Shaping an antibody against a bacterial carrier domain

The site on this target poses a mixed chemical problem: oily side chains, exposed backbone groups and charges of both signs lie close together, across helices and loops. The target is a carrier domain-containing protein from Pseudonocardiaceae, and the binder is an antibody Fv. Every structure and binding outcome here is computed, not measured.

Target sequence: MVMPVAASEHQLRQETHALVGAMAPQPTSELTDRTRLVGDLGYDSVRLIELMMALEQMFDLPRVEQDIVDPAGTVGDVVRLVLEINGRPA

Starting antibody: VH: DVQLVESGGGLVQPGGSRKLSCAASGFDFDDYKMHWVRQAPEMGLEWVAYINPNGKYKYYGDTVKGRFTISRDNPKNTLFLQMTSLRSEDTAMYYCARNDYDDSGTDIGMAYWGQGTSVTVSS VL: NIMLTQSPSSLAVSAGERVTMSCKSTQSLYVPALDKNSLAWYQQKPGQSPKLLIYWASNRYSGVPDRFTGSGSGTDFTLTINSVQPEDLAVYYCHQRYNGRTFGGGTKLEIK

Co-folded model of the target and the binder:
């Protein structure tokens, strides 16, 4: 039975980490907020777009402009975006 | 128990304005994304807008963009829809709805709805 | 915008019969990264507000009876009611949020 709940900061962080790791072209066993999407995980521009679409669907986020997805960005930057849009402190 | 109660509907002239309210109780209102959805008489459903839990991010359907504003007063557990430049096609029952997530954090959609408030745009 | 076309627009069946209704999308609702389809089903009984039945194409919401089954993927989706009960009299709407947020036109189910 699914228990409908509000998404907590902890849940949002955990699920974001899981998704980013699962989609990484170059997976790593140690994914942290400092891990870089492009430099460490091998994301390219197409994969970044796919990640943003998946996040939008998973968390029902509003469509956001691509300029907020920084090629130098980290997993922590993605977590902060998800938390901010869901109204949670970073 | 989760309860959502819409109010503020009524008759309004074309070009007029109206502000709808949705009073929430039985849950921690500021933890939830909220929606407005409308249904014209004898017609289907149309999604209108949503607002994130802290009120900073808002998104609108194409037919109302630029004319309607969603907002929330979290201390008062109240959701609002400010409607302006009203047209006859805005005549509908307006529902507020709470958006839920499952226990893994995945969106499940509009799980709880109010009873609606009716807006009629007519001369 | 993604359009959802539901068929039939209405139907009438006897209690105990199996019912299927269709929702077709103008583009795929499949999200490869999640291996899920971004489609939901809502039920609206006469005089009531809508209620969530099915989310992510095939997951029953809490309290929804086992007789309701959502299936399909991509552009073609089906809601099935295995043994229709008198209380299932309603209009059924599909809803997508893959791009934008739209509802289908609804399928009205009547019980003979």
């Amino acid at each position: 039975m699914v228990m409908p709940v509000a998404a907590s900061e902890h849940q949002l962080r955990q699920e974001t980490h899981a998704l980013v790791g699962a989609m990484a072209p170059q997976p790593t066993s140690e994914l942290t907020d400092r891990t870089r999407l492009v430099g460490d995980l091998g994301y390219d521009s197409v994969r970044l777009i796919e990640l943003m679409m998946a996040l939008e669907q998973m968390f029902d986020l509003p469509r956001v402009e691509q300029d907020i997805v920084d090629p130098a960005g980290t997993v922590g930057d993605v977590v902060r975006l998800v938390l901010e849009i869901n109204g949670r402190p970073a | 128990d989760v309860q959502l109660v819409e109010s503020g509907g009524g008759l309004v002239q074309p070009g007029g304005s109206r502000k709808l309210s949705c009073a929430a109780s039985g849950f921690d209102f500021d933890d939830y994304k909220m929606h407005w959805v409308r249904q014209a008489p004898e017609m289907g459903l149309e999604w209108v807008a949503y607002i994130n839990p802290n009120g900073k991010y808002k998104y609108y359907g194409d037919t109302v963009k630029g004319r309607f504003t969603i907002s929330r007063d979290n201390p008062k557990n109240t959701l609002f829809l400010q409607m302006t430049s009203l047209r006859s096609e805005d005549t509908a029952m307006y529902y507020c709805a709470r958006n839920d997530y499952d226990d893994s954090g995945t969106d499940i959609g509009m799980a709880y709805w109010g009873q609606g408030t009716s807006v009629t745009v007519s001369s | 915008n993604i359009m959802l076309t539901q068929s039939p627009s209405s139907l009438a069946v006897s209690a105990g019969e199996r019912v299927t209704m269709s929702c077709k999308s103008t583009q795929s609702l499949y999200v490869p990264a999640l291996d899920k389809n971004s489609l939901a089903w809502y039920q609206q009984k006469p005089g009531q507000s809508p209620k969530l039945l099915i989310y992510w194409a095939s997951n029953r919401y809490s309290g929804v009876p086992d007789r309701f089954t959502g299936s399909g993927s991509g552009t073609d989706f089906t809601l099935t009611i295995n043994s229709v009960q008198p209380e299932d009299l309603a209009v059924y709407y599909c809803h997508q949020r893959y791009n934008g947020r739209t509802f289908g036109g609804g399928t009205k189910l009547e019980i003979k």

Numbering runs sequentially along each chain. Antibody residues are marked heavy or light, and unmarked residues belong to the target. Each design is made from, and compared with, the working design, which is initially the starting antibody.

Does a design with heavy D31H, light Y55F and light R97Y outperform the starting antibody? Heavy D31, in CDR-H1, touches A6 and holds R88 by a salt bridge and a backbone hydrogen bond. Light Y55, in the framework, has no lasting contact. Light R97, in CDR-L3, hydrogen-bonds to Q57 and forms a salt bridge with D60.

Prediction: No, it underperforms by far. The complex cannot be modelled reliably. Removing the charged partners of R88 and D60 may be responsible, but this design cannot apportion the blame.

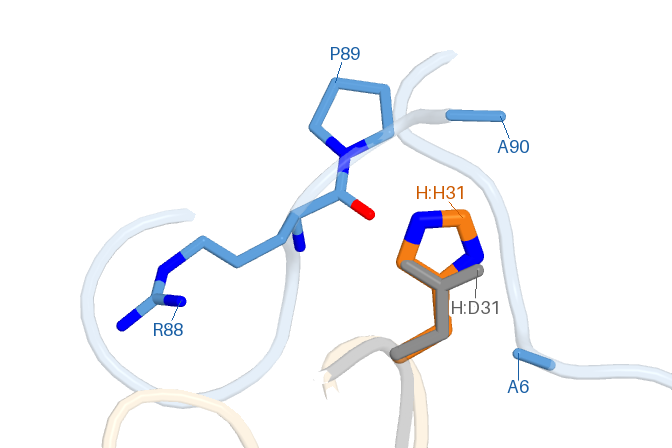
Heavy D31H beside A6 and R88, with the old side chain gray, the new one orange and target residues blue. These views use one predicted model apiece and draw its polar contacts as dashes; the text goes by what most predictions agree on, which may be fewer bonds.

Are heavy Y50L, light R97D and light Y98L likely to strengthen binding? Heavy Y50, in CDR-H2, lies against P62 and hydrogen-bonds to the D60 backbone. Light R97 pairs with D60, while light Y98 bonds to Q57 through its backbone.

Prediction: No, they probably weaken it greatly. Again no dependable arrangement emerges. Aspartate would offer D60 a like charge in place of an opposite one, though losing the tyrosines could also matter.

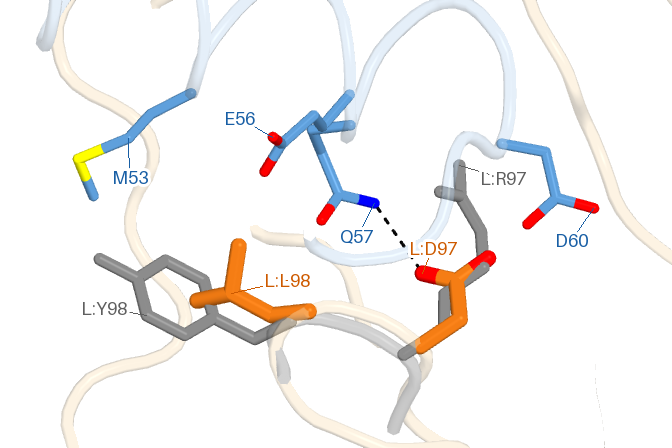
Light R97D and Y98L near M53, Q57 and D60.

Could you say whether heavy N54D, heavy S104D and light W56F are favourable together? Heavy N54, in CDR-H2, touches G87. Heavy S104, in CDR-H3, grazes Q11 and E15, and light W56, in CDR-L2, rests against Q57.

Prediction: Yes, favourable, and all three enter the working design. Heavy D54 still touches G87, heavy D104 meets the like-charged E15, and light F56 only brushes Q57. Light S62 gains contact with P4. These contacts do not readily explain the improvement, and no substitution can be credited alone.

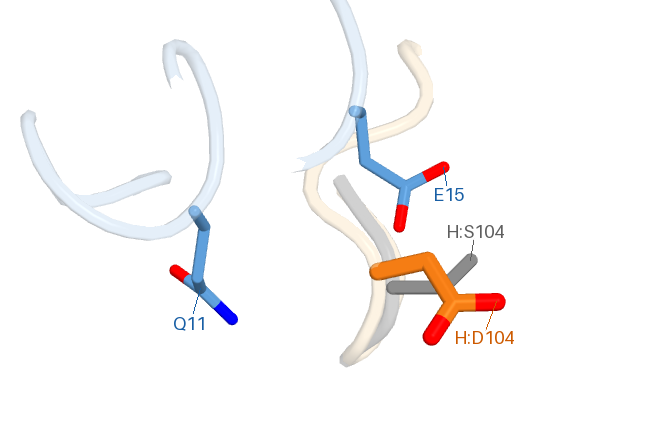
Heavy S104D beside Q11 and E15.

Is it true that heavy N99D would leave binding unaffected? This CDR-H3 asparagine makes only glancing contact with D60.

Prediction: Yes, essentially unaffected, so the working design keeps asparagine. The new aspartate brings negative charge near D60. Heavy K33 loses its salt bridge there but bonds to the F59 backbone, and heavy Y50 gains contact with P62. Such gains and losses may cancel.

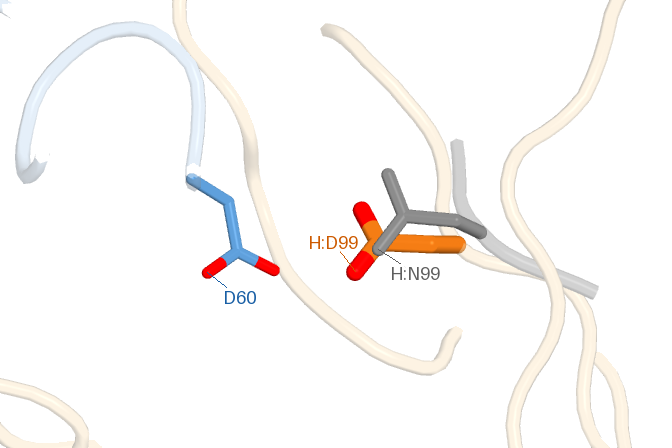
Heavy N99D next to D60.

Is binding gained or reduced with light A33V? This small CDR-L1 residue sits against M23 on a target helix.

Prediction: Reduced, and alanine stays. Valine touches both M23 and E50, but neighbouring light L34 loses contact with Q57. The branched side chain may nudge the loop out of a better fit.

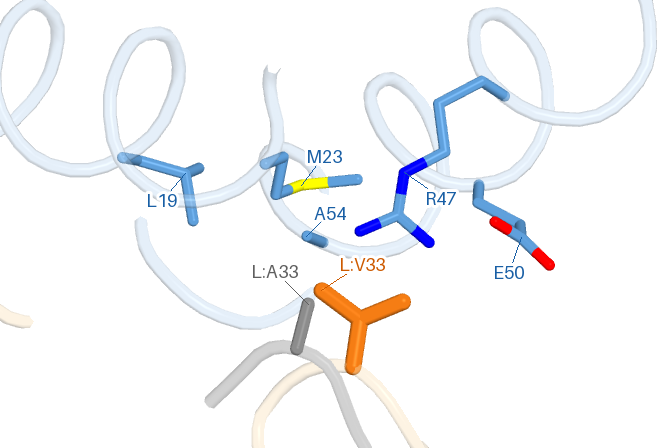
Light A33V near M23 and E50.

Does a design with heavy Y101P and light F56W outperform the working design? Heavy Y101, in CDR-H3, makes a backbone-to-backbone hydrogen bond with V5, touches A6 and A7, and bonds to N86. Light F56 only brushes Q57.

Prediction: Yes, it outperforms, and both substitutions are kept. Proline lies along V5, A6 and A7, while the restored tryptophan rests on Q57 again. Heavy K33 trades its D60 salt bridge for hydrogen bonds to N86 and the F59 backbone. A compact residue may suit the target's nonpolar N-terminal stretch, but the tryptophan could equally account for the gain.

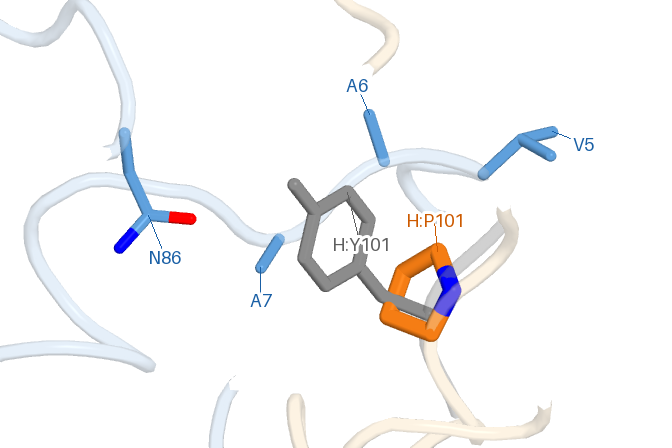
Heavy Y101P with V5, A6, A7 and N86.

Are heavy N99H, light V31H and light L34V likely to strengthen binding? Heavy N99 now hydrogen-bonds to D60. In CDR-L1, light V31 touches Q57 and light L34 spans A54, Q57 and M58.

Prediction: No, they probably weaken it greatly. Heavy H99 still bonds to D60, and light H31 adds a bond to the A54 backbone, but light V34 reaches only A54. Heavy D54 also leaves G87. Poorer coverage of the helix is a plausible cause, although crowding by either histidine is possible too.

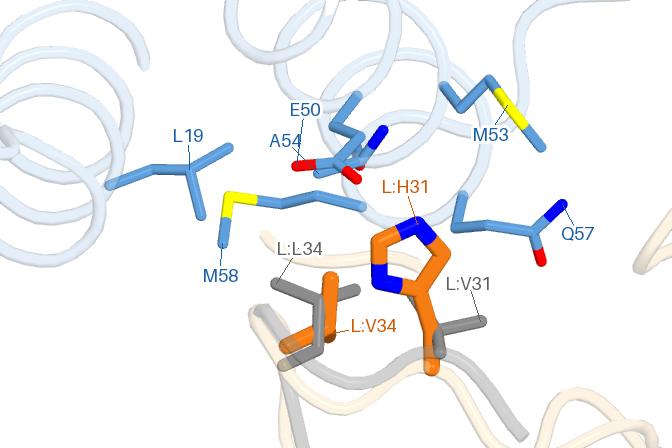
Light L34V and V31H beside A54, Q57 and M58.

Would heavy D104S be a favourable substitution? The aspartate sits close to the similarly charged E15.

Prediction: Neutral, neither favourable nor harmful, so aspartate remains. Serine just skims Q11 and E15. Removing the like charge brings no clear benefit, perhaps because water screens it. This also hints that heavy S104D was not the main source of the earlier gain.

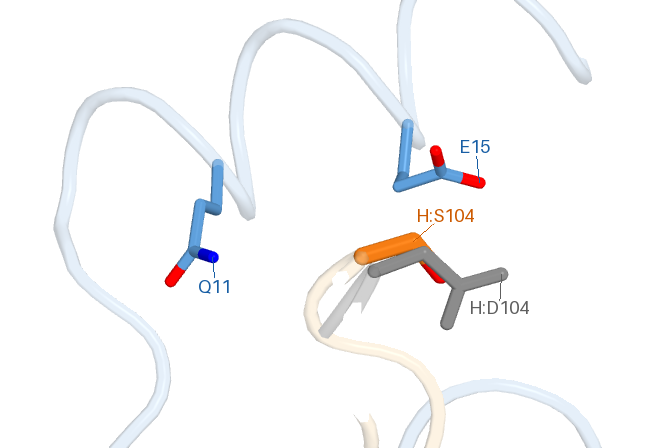
Heavy D104S near Q11 and E15.

Would heavy P101E and light Y98H leave binding unaffected? Heavy P101 lines V5, A6 and A7. Light Y98 touches M53 and bonds to Q57 through its backbone.

Prediction: No, binding would drop, and neither is kept. Glutamate retains A6, bonds to the A7 backbone and forms a salt bridge with R88, but gives up V5. Histidine keeps the Q57 bond but loses M53, and heavy T106 leaves M58. The new polar contacts may not repay the lost nonpolar ones.

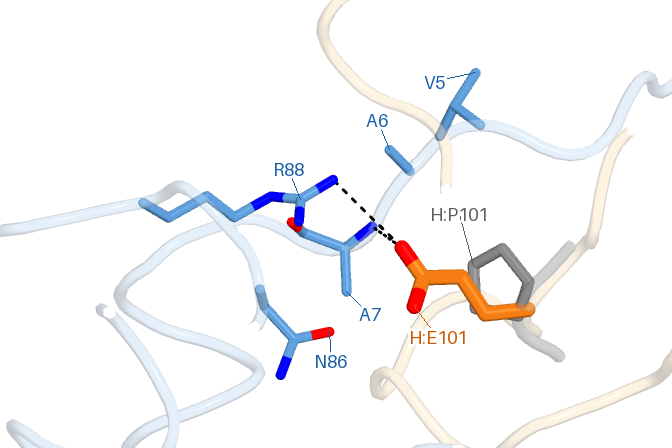
Heavy P101E among V5, A6, A7 and R88.

Is binding gained or reduced with light R97Q? The arginine lies against Q57 and D60, hydrogen-bonding to the former and forming a salt bridge with the latter.

Prediction: Reduced, and sharply. No reliable complex is obtained, this time from a single substitution. Glutamine can hydrogen-bond but lacks arginine's charge and reach. Together with the designs carrying tyrosine or aspartate here, this suggests that light R97 anchors the interface.

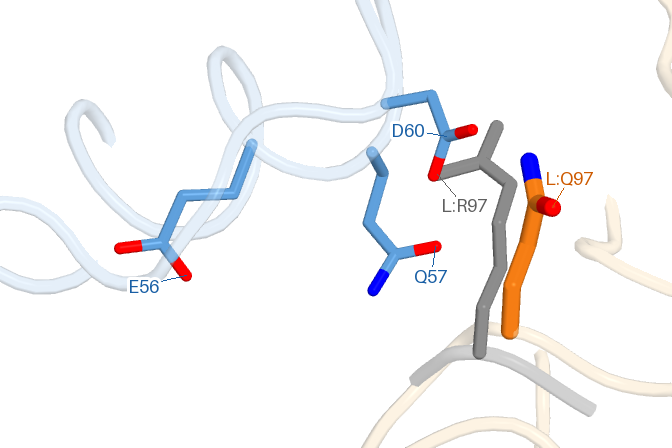
Light R97Q near E56, Q57 and D60.

Does a design with heavy N52L and Y57E outperform the working design? Both positions are in CDR-H2. Heavy N52 bonds to the I85 backbone, while heavy Y57 bonds to E84 and covers E84 and I85.

Prediction: No, it underperforms by a wide margin. Leucine touches P62 and I85 but cannot make the side-chain hydrogen bond, and glutamate finds no stable partner, perhaps repelled by E84. Nearby contacts with G87 and R88 also go, suggesting a looser hold on this end of the helix.

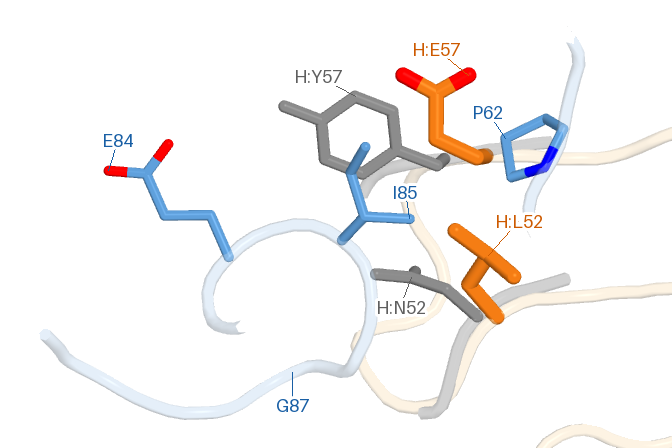
Heavy N52L and Y57E near P62, E84 and I85.

Is heavy D107S likely to strengthen binding? This CDR-H3 aspartate makes a backbone-to-backbone bond with M58 and touches F59 and D60, placing its charge beside that of D60.

Prediction: Yes, likely, and serine joins the working design. It preserves the M58 bond and adds a hydrogen bond to D60, although heavy P101 loses A7. Replacing a repelling carboxylate with a small hydrogen-bond donor is the probable explanation.

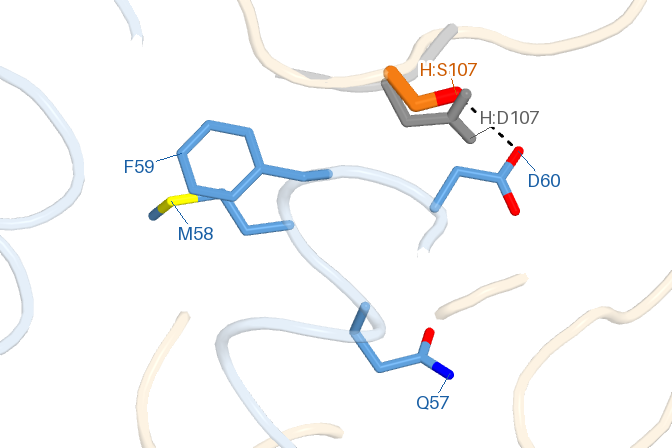
Heavy D107S beside M58, F59 and D60.

Could you say whether heavy P101V is favourable? The proline now touches only A6.

Prediction: Neutral, so proline stays. Valine touches A6 too, while heavy Y32 gains V5, heavy D31 loses A6 and light N99 bonds to R63. A compact nonpolar side chain seems sufficient here, without proline's rigid ring.

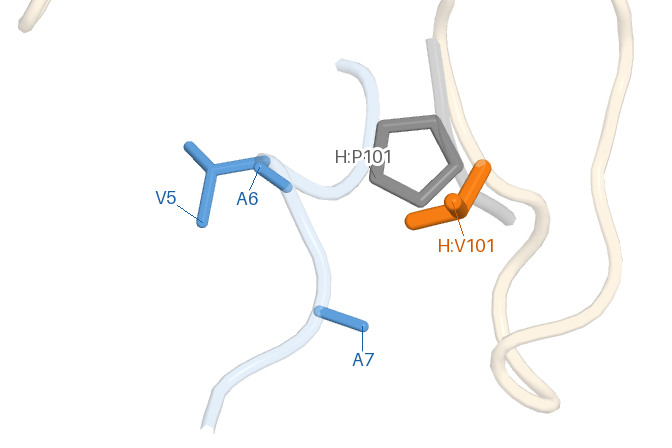
Heavy P101V near V5, A6 and A7.

Is it true that heavy D31H alone would leave binding unaffected? The aspartate touches A6 and bonds to R88 through its backbone, with no salt bridge in the working design.

Prediction: Yes, essentially unaffected, and it is not adopted. Histidine keeps both interactions and also leans on R88. A backbone bond can survive a change of side chain, which may explain the tolerance. Although the background differs, this points toward the light-chain substitutions as the trouble in the first design.

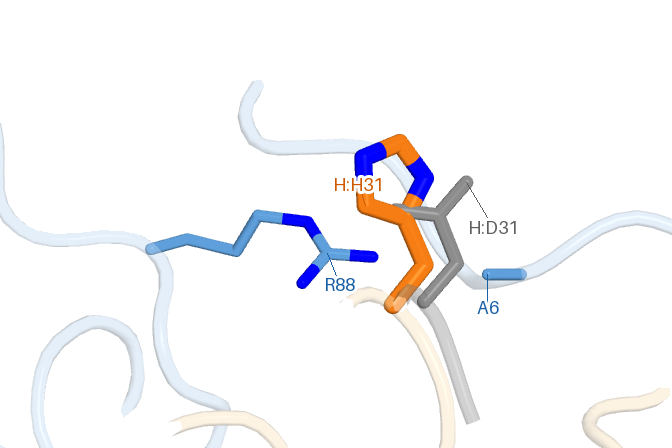
Heavy D31H beside A6 and R88.

Is binding gained or reduced with heavy D100M? This CDR-H3 aspartate scarcely reaches P4.

Prediction: Neither; it is essentially unchanged, and aspartate stays. Methionine settles against P4, and light N99 bonds to R63. Extra contact with a potentially mobile terminus may simply be worth little.

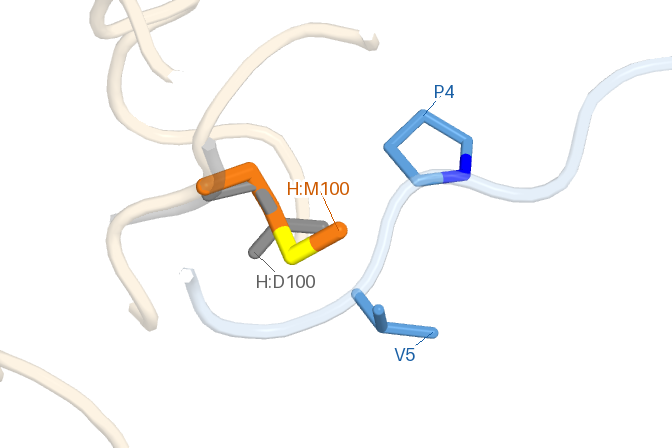
Heavy D100M near P4 and V5.

The best design overall carries heavy N54D, Y101P, S104D and D107S, with the light chain back at its starting sequence. It is predicted to bind far better than the starting antibody, with moderate confidence in the modelled interface.

Final antibody: VH: DVQLVESGGGLVQPGGSRKLSCAASGFDFDDYKMHWVRQAPEMGLEWVAYINPDGKYKYYGDTVKGRFTISRDNPKNTLFLQMTSLRSEDTAMYYCARNDPDDDGTSIGMAYWGQGTSVTVSS VL: NIMLTQSPSSLAVSAGERVTMSCKSTQSLYVPALDKNSLAWYQQKPGQSPKLLIYWASNRYSGVPDRFTGSGSGTDFTLTINSVQPEDLAVYYCHQRYNGRTFGGGTKLEIK

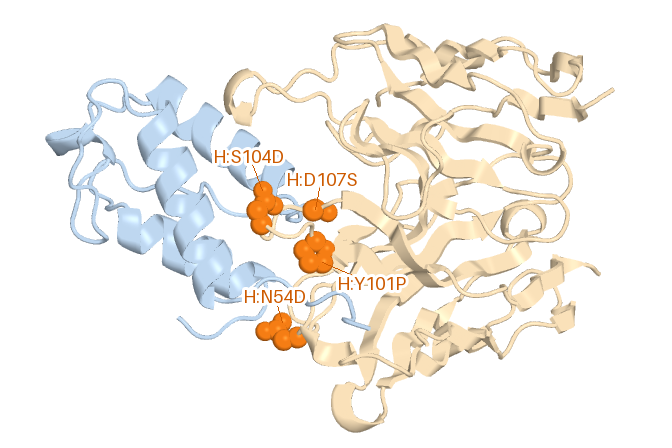
The final complex, with the target pale blue, the antibody pale orange and side chains that differ from the start as orange spheres.

What does this target want from a binder? The predictions favour a firm hold on the stretch from Q57 to D60. That means arginine at light 97 and a small, uncharged hydrogen-bond donor at heavy 107, with light R101 and heavy N99 also meeting D60. Along the adjoining helices, they favour a small alanine at light 33 and, less certainly, leucine at light 34 and tyrosine at light 98. Evidence from combined substitutions also supports heavy N52 and Y57 at E84 and I85, and a compact nonpolar residue at heavy 101 beside A6.

Heavy 31, 100 and 104 tolerate the alternatives tried. The predictions argue against replacing light R97, adding bulk at light 33, or trading close nonpolar fit for extra polar contacts. Like charges need judging by position: aspartate appears costly at heavy 107, yet makes little difference at heavy 99 or 104.